Biochemist: The target is a DUF2283 domain-containing protein from an unclassified Chloroflexota bacterium: MKVEYDPKHDVMNIELISNATIAESVELDDGVILDYSENKKIVSIEVMGVRKRISPQTLEAISFTVVRES

The starting nanobody, numbered sequentially along its chain, is: EVQLVESGGGLVQPGGSLRLSCAASGRTDSIARSGWFRQAPGQEREFVALIIFSTGGTDYSDSAKGRFTISRDNAKNTVYLQMNSLKPEDTGVYFCAAKGKDDTLGRYWGQGTQVTVSS

How does it sit?

Structural biologist: Every structure and outcome here is computed, with no experiment behind it. The nanobody lies mostly against the target's strands. Its R33 in CDR1 and K99 in CDR3 form salt bridges with target D35 and E46, and R107 also pairs with E46. CDR2 follows target I22 through E27, while framework F37, R45 and W109 rest on target M48.

Biochemist: What do the binder mutations A32W, L105R and R107Y do together?

Structural biologist: They are predicted to weaken binding. W32 in CDR1 covers target A20 through I22, and R105 trades packing on target E4 for a salt bridge with D6. But Y107 only hydrogen-bonds to E46 where arginine paired charges, and binder K99 loses target D35 and S44. Those losses may outweigh the gains.

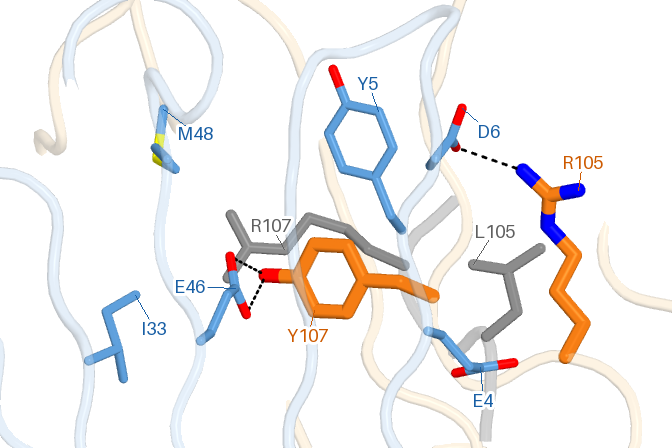
R107Y and L105R near target E4, D6 and E46, with old side chains gray, new ones orange and target residues blue. Here and below, any dashes link polar atoms that lie close in one sampled model; a bond that most other predictions lack is treated as absent in the text.

Biochemist: And R33M, T104N and R107V?

Structural biologist: That trial is expected to reduce affinity sharply. No reliable pose emerges, so the new contacts are unknown. Removing both arginines from the target's acidic D35 and E46 patch is a plausible cause, though T104, which lay against target K2, changes too.

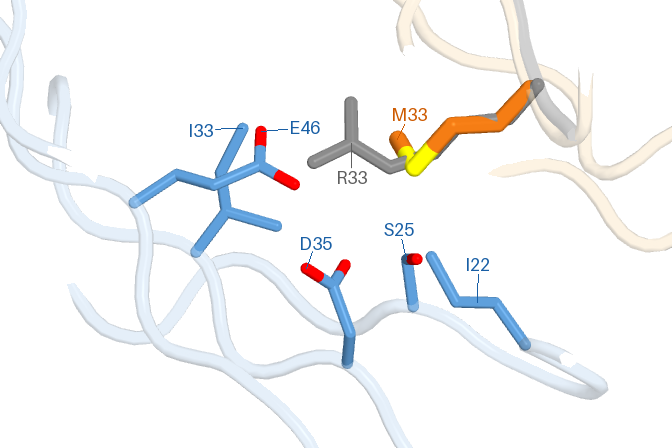
R33M beside target S25, I33, D35 and E46.

Biochemist: What about S54G, in CDR2?

Structural biologist: It is predicted to be tolerated. Glycine gives up serine's hydrogen bond to the target's I22 backbone, and binder I52 slips off target A23. Neither contact seems essential, but with no gain, the starting design remains the parent sequence.

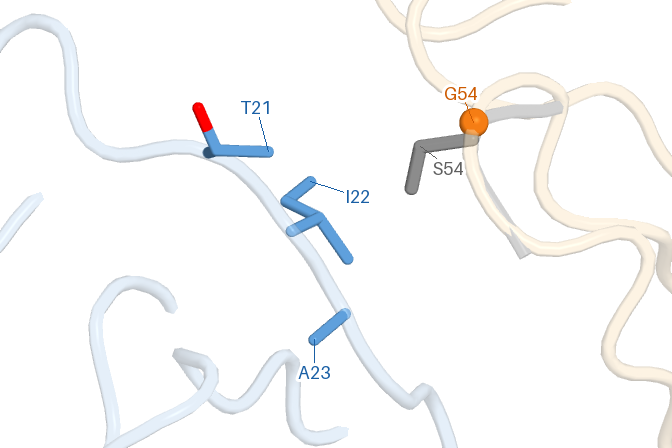
S54G next to target T21, I22 and A23.

Biochemist: How does I52V fare?

Structural biologist: It is predicted to strengthen binding, and it is carried forward. Valine lies against target I22 through S25 just as isoleucine did, so the contacts don't explain the gain. Perhaps a side chain one carbon shorter sits more comfortably there.

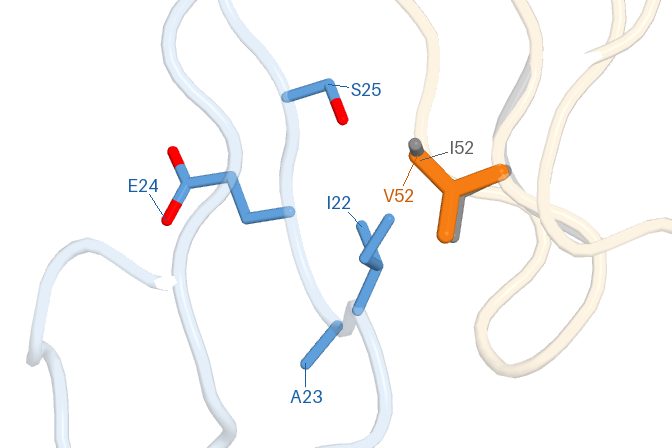
I52V against target I22, A23, E24 and S25.

Biochemist: And S54K on that parent sequence?

Structural biologist: It is computed to be neutral, so serine stays. Lysine exchanges the hydrogen bond to the I22 backbone for packing on target T21 and a salt bridge with E38. An exposed charge pair may add little, since water already solvates both partners well.

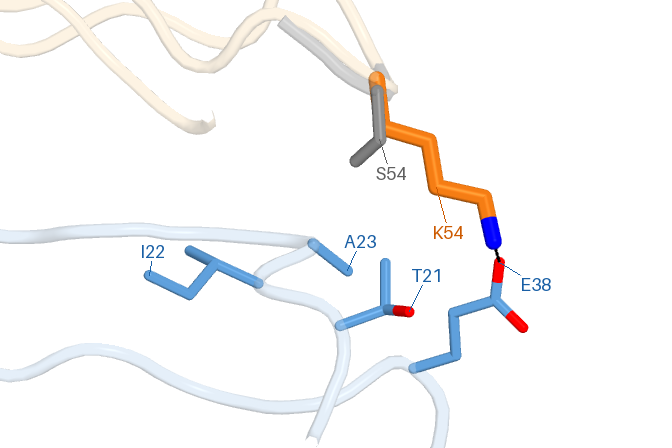
S54K with target T21, I22 and E38.

Biochemist: What happens with D103S, T104P and R107T in CDR3?

Structural biologist: The combination is expected to enhance affinity and becomes the parent sequence. D103 and T104 had no stable contact in the preceding design. Now S103 hydrogen-bonds to target K2 and E4, and P104 grazes E4. T107 surrenders the E46 salt bridge and rests on D6. Removing an aspartate near an acidic surface may help, as may stiffening the loop with proline, but their effects can't be separated.

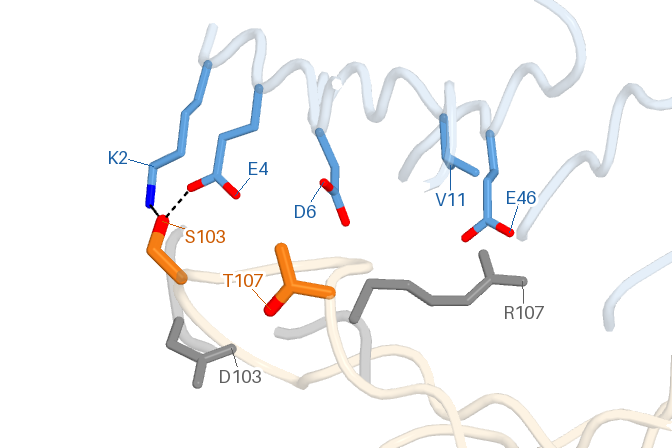
R107T and D103S near target K2, E4, D6 and E46.

Biochemist: What does K99V do?

Structural biologist: It is predicted to diminish binding. Lysine hydrogen-bonded to target N13, lay against I22 and paired with D35, whereas valine only brushes E46. Binder S103 also loses its bond to target E4. Valine may be too short to replace what lysine supplied, so K99 stays for this round.

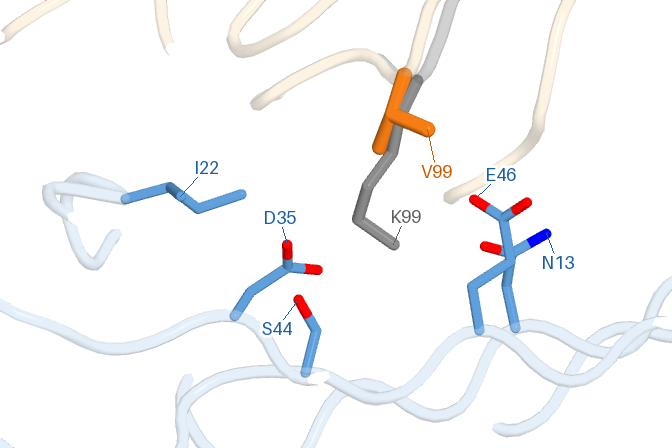
K99V among target N13, I22, D35 and E46.

Biochemist: And G57S, K99L and G106F?

Structural biologist: Together they are predicted to boost binding, giving a new parent sequence. S57 in CDR2 lightly meets target A23 and E24. L99 loses lysine's polar bonds but stays in light contact with N13, I22, D35 and E46, while F106 lays a ring against D6, which glycine scarcely reached. Binder S103 shifts from target E4 to E15, and T107 gains a hydrogen bond to N13. A charge at 99 thus seems dispensable in this setting, though no single mutation can take the credit.

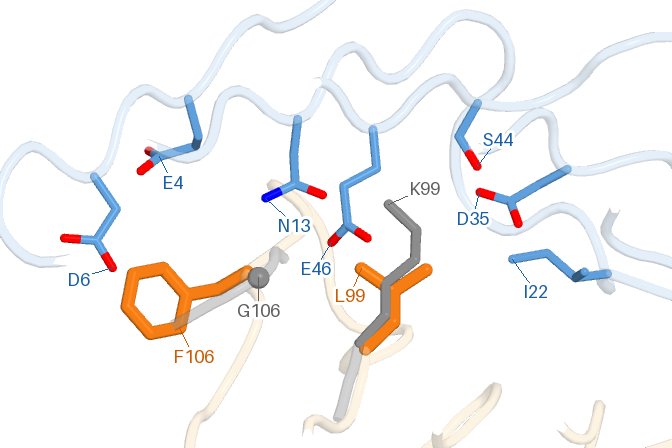
K99L and G106F with target D6, N13, I22, D35 and E46.

Biochemist: How about S54E, S103P and L105I?

Structural biologist: They are expected to leave affinity about the same and aren't kept. E54 swaps the I22 backbone bond for contact with target T21, and I105 covers N13 and E15 as leucine did. P103 loses serine's bonds to K2 and E15, perhaps offset by a new one from binder K101 to the target's A20 backbone.

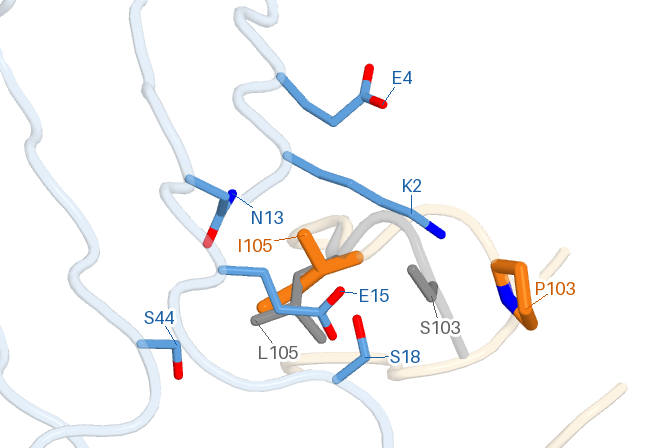
L105I and S103P near target K2, N13 and E15.

Biochemist: What comes of D59S, L99I and L105F?

Structural biologist: They are predicted to be severely damaging, and the complex has no dependable pose. D59 in CDR2 had hydrogen-bonded to the target's E27 backbone, and L105 had fitted against N13 and E15. A shorter residue at 59, earlier branching at 99 or a bulky ring at 105 could each be responsible.

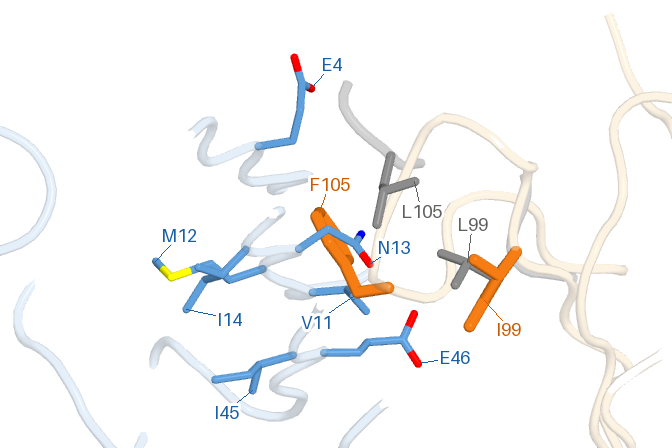
L105F and L99I, laid onto the earlier design's pose, near target E4, V11, N13 and E46.

Biochemist: And R33T by itself?

Structural biologist: It is predicted to weaken binding greatly. Arginine lay across target I33 and formed salt bridges with D35 and E46, but threonine just skims I22 and S25. As the only mutation, it shows how much the predictions depend on R33, probably for both its reach and its charge.

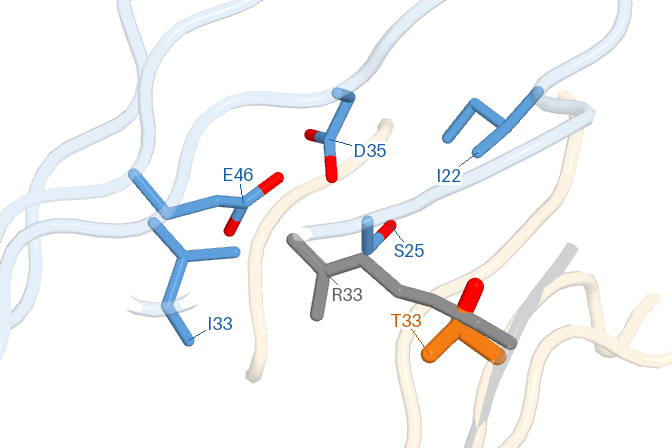
R33T facing target I22, S25, I33, D35 and E46.

Biochemist: What about P104R?

Structural biologist: That mutation is predicted to be tolerated, with no gain, so proline remains. Arginine replaces packing on target K2 and E4 with a salt bridge to E4. Binder S103 loses its bonds to K2 and E15 while K101 finds the target's A20 backbone, so the exchanges may cancel.

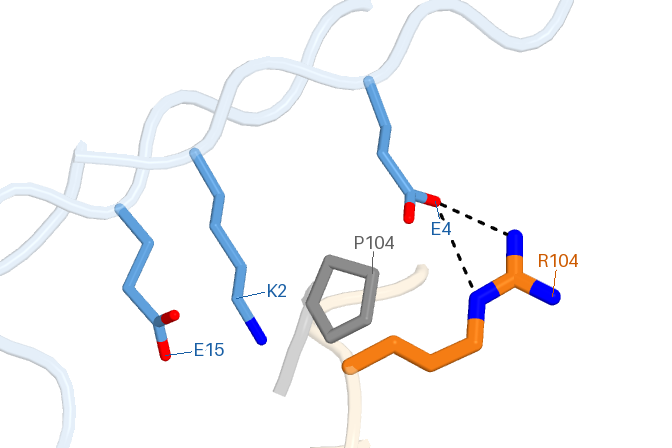
P104R beside target K2, E4 and E15.

Biochemist: Suppose P104R comes with R33H and T107N?

Structural biologist: That set is computed to be highly unfavorable. H33 hydrogen-bonds to target D35 and E46, but the salt bridges go, as expected for a mostly uncharged histidine. N107 loses threonine's bonds to N13 and E46, and R104 hardly reaches E4. Since P104R alone was neutral, suspicion falls on the other two.

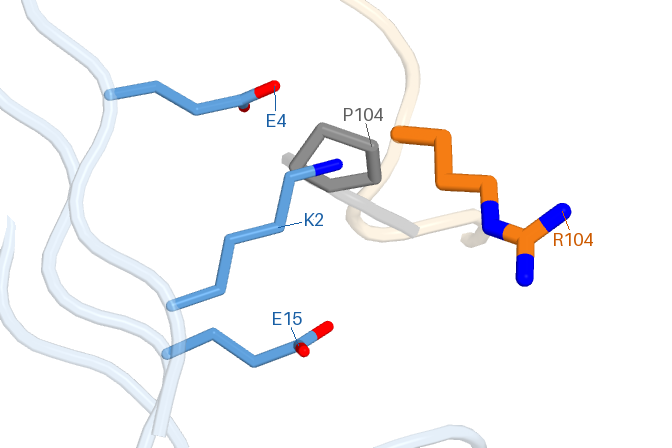
P104R with target K2, E4 and E15.

Biochemist: And L50I, L99F and S103G?

Structural biologist: They are expected to reduce affinity substantially. I50 in CDR2 keeps leucine's contacts with target S25 and I33, but F99 only grazes E46, and G103 has no hydroxyl for K2 and E15. Binder R33 also moves from target I33 toward I22, and V52 loses I22. Altered shapes at 50 or 99 may disturb these neighbors.

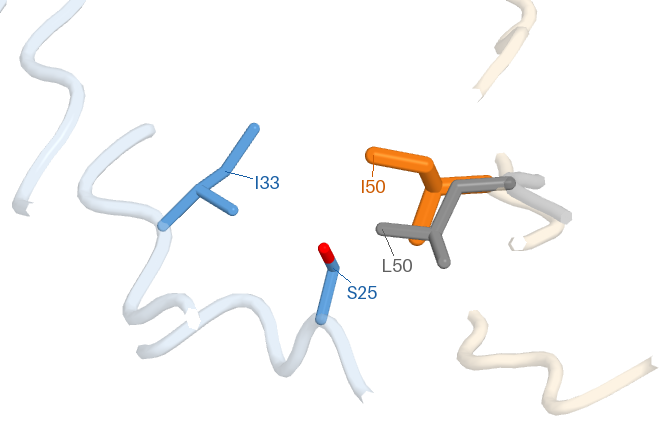
L50I against target S25 and I33.

Biochemist: How do S57M, L99I and F106W fare?

Structural biologist: They are predicted to diminish binding drastically, with no trustworthy pose to inspect. Methionine and tryptophan add bulk where S57 met target A23 and E24 and F106 met D6. L99I appeared in an earlier large loss too, which casts doubt on it, although it is never tested alone.

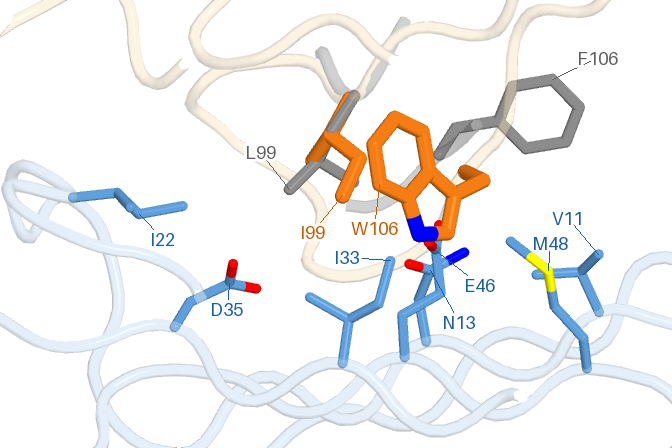
F106W and L99I, laid onto the earlier design's pose, near target V11, N13, D35 and E46.

Biochemist: What about R33H, T55W and L99H?

Structural biologist: This trial is predicted to be very damaging, again without a credible pose. It removes the arginine that pairs with target D35 and E46, changes L99 beside that patch, and replaces the T55 hydroxyl that bonded to the target's A23 backbone. Losing R33 could be enough, judging from R33T.

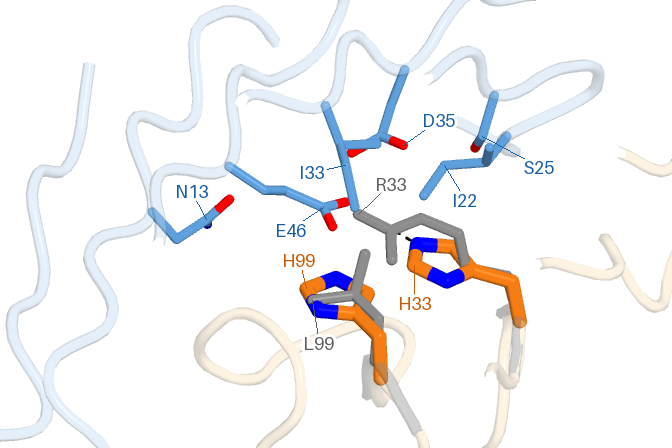
R33H and L99H among target N13, I33, D35 and E46.

Biochemist: Which design comes out best?

Structural biologist: The one carrying I52V, G57S, K99L, D103S, T104P, G106F and R107T. It is predicted to bind far better than the start, with a confidently modelled interface: EVQLVESGGGLVQPGGSLRLSCAASGRTDSIARSGWFRQAPGQEREFVALIVFSTGSTDYSDSAKGRFTISRDNAKNTVYLQMNSLKPEDTGVYFCAALGKDSPLFTYWGQGTQVTVSS

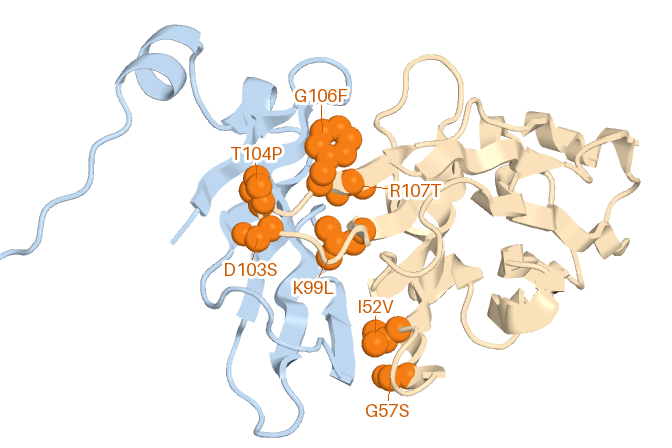
The final complex, with the target pale blue, the binder pale orange and side chains that differ from the start as orange spheres.

Biochemist: So what does this target want from a binder?

Structural biologist: Most clearly, the predictions favor arginine at binder position 33, spanning target I33 to reach D35 and E46. In CDR2 they favor a compact valine at 52 against target I22 through S25, with L50 packing nearby and T55 and D59 bonding to the target's backbone. Position 54 is permissive.

In CDR3, the favored combination has small hydroxyl residues at 103 and 107 for target K2, E15, N13 and E46, with leucine at 99 and P104, L105 and F106 packing on the strands. Framework F37 and W109 cover target M48, F47 meets E27, and E44 pairs with K52, though none of these is varied.

The predictions argue against replacing R33 and against valine at 99. Isoleucine or rings at 99, and extra bulk at 55, 57, 105 or 106, are suspect only from combined mutations. And although the target is acidic, extra salt bridges from 54 or 104 bring no predicted gain.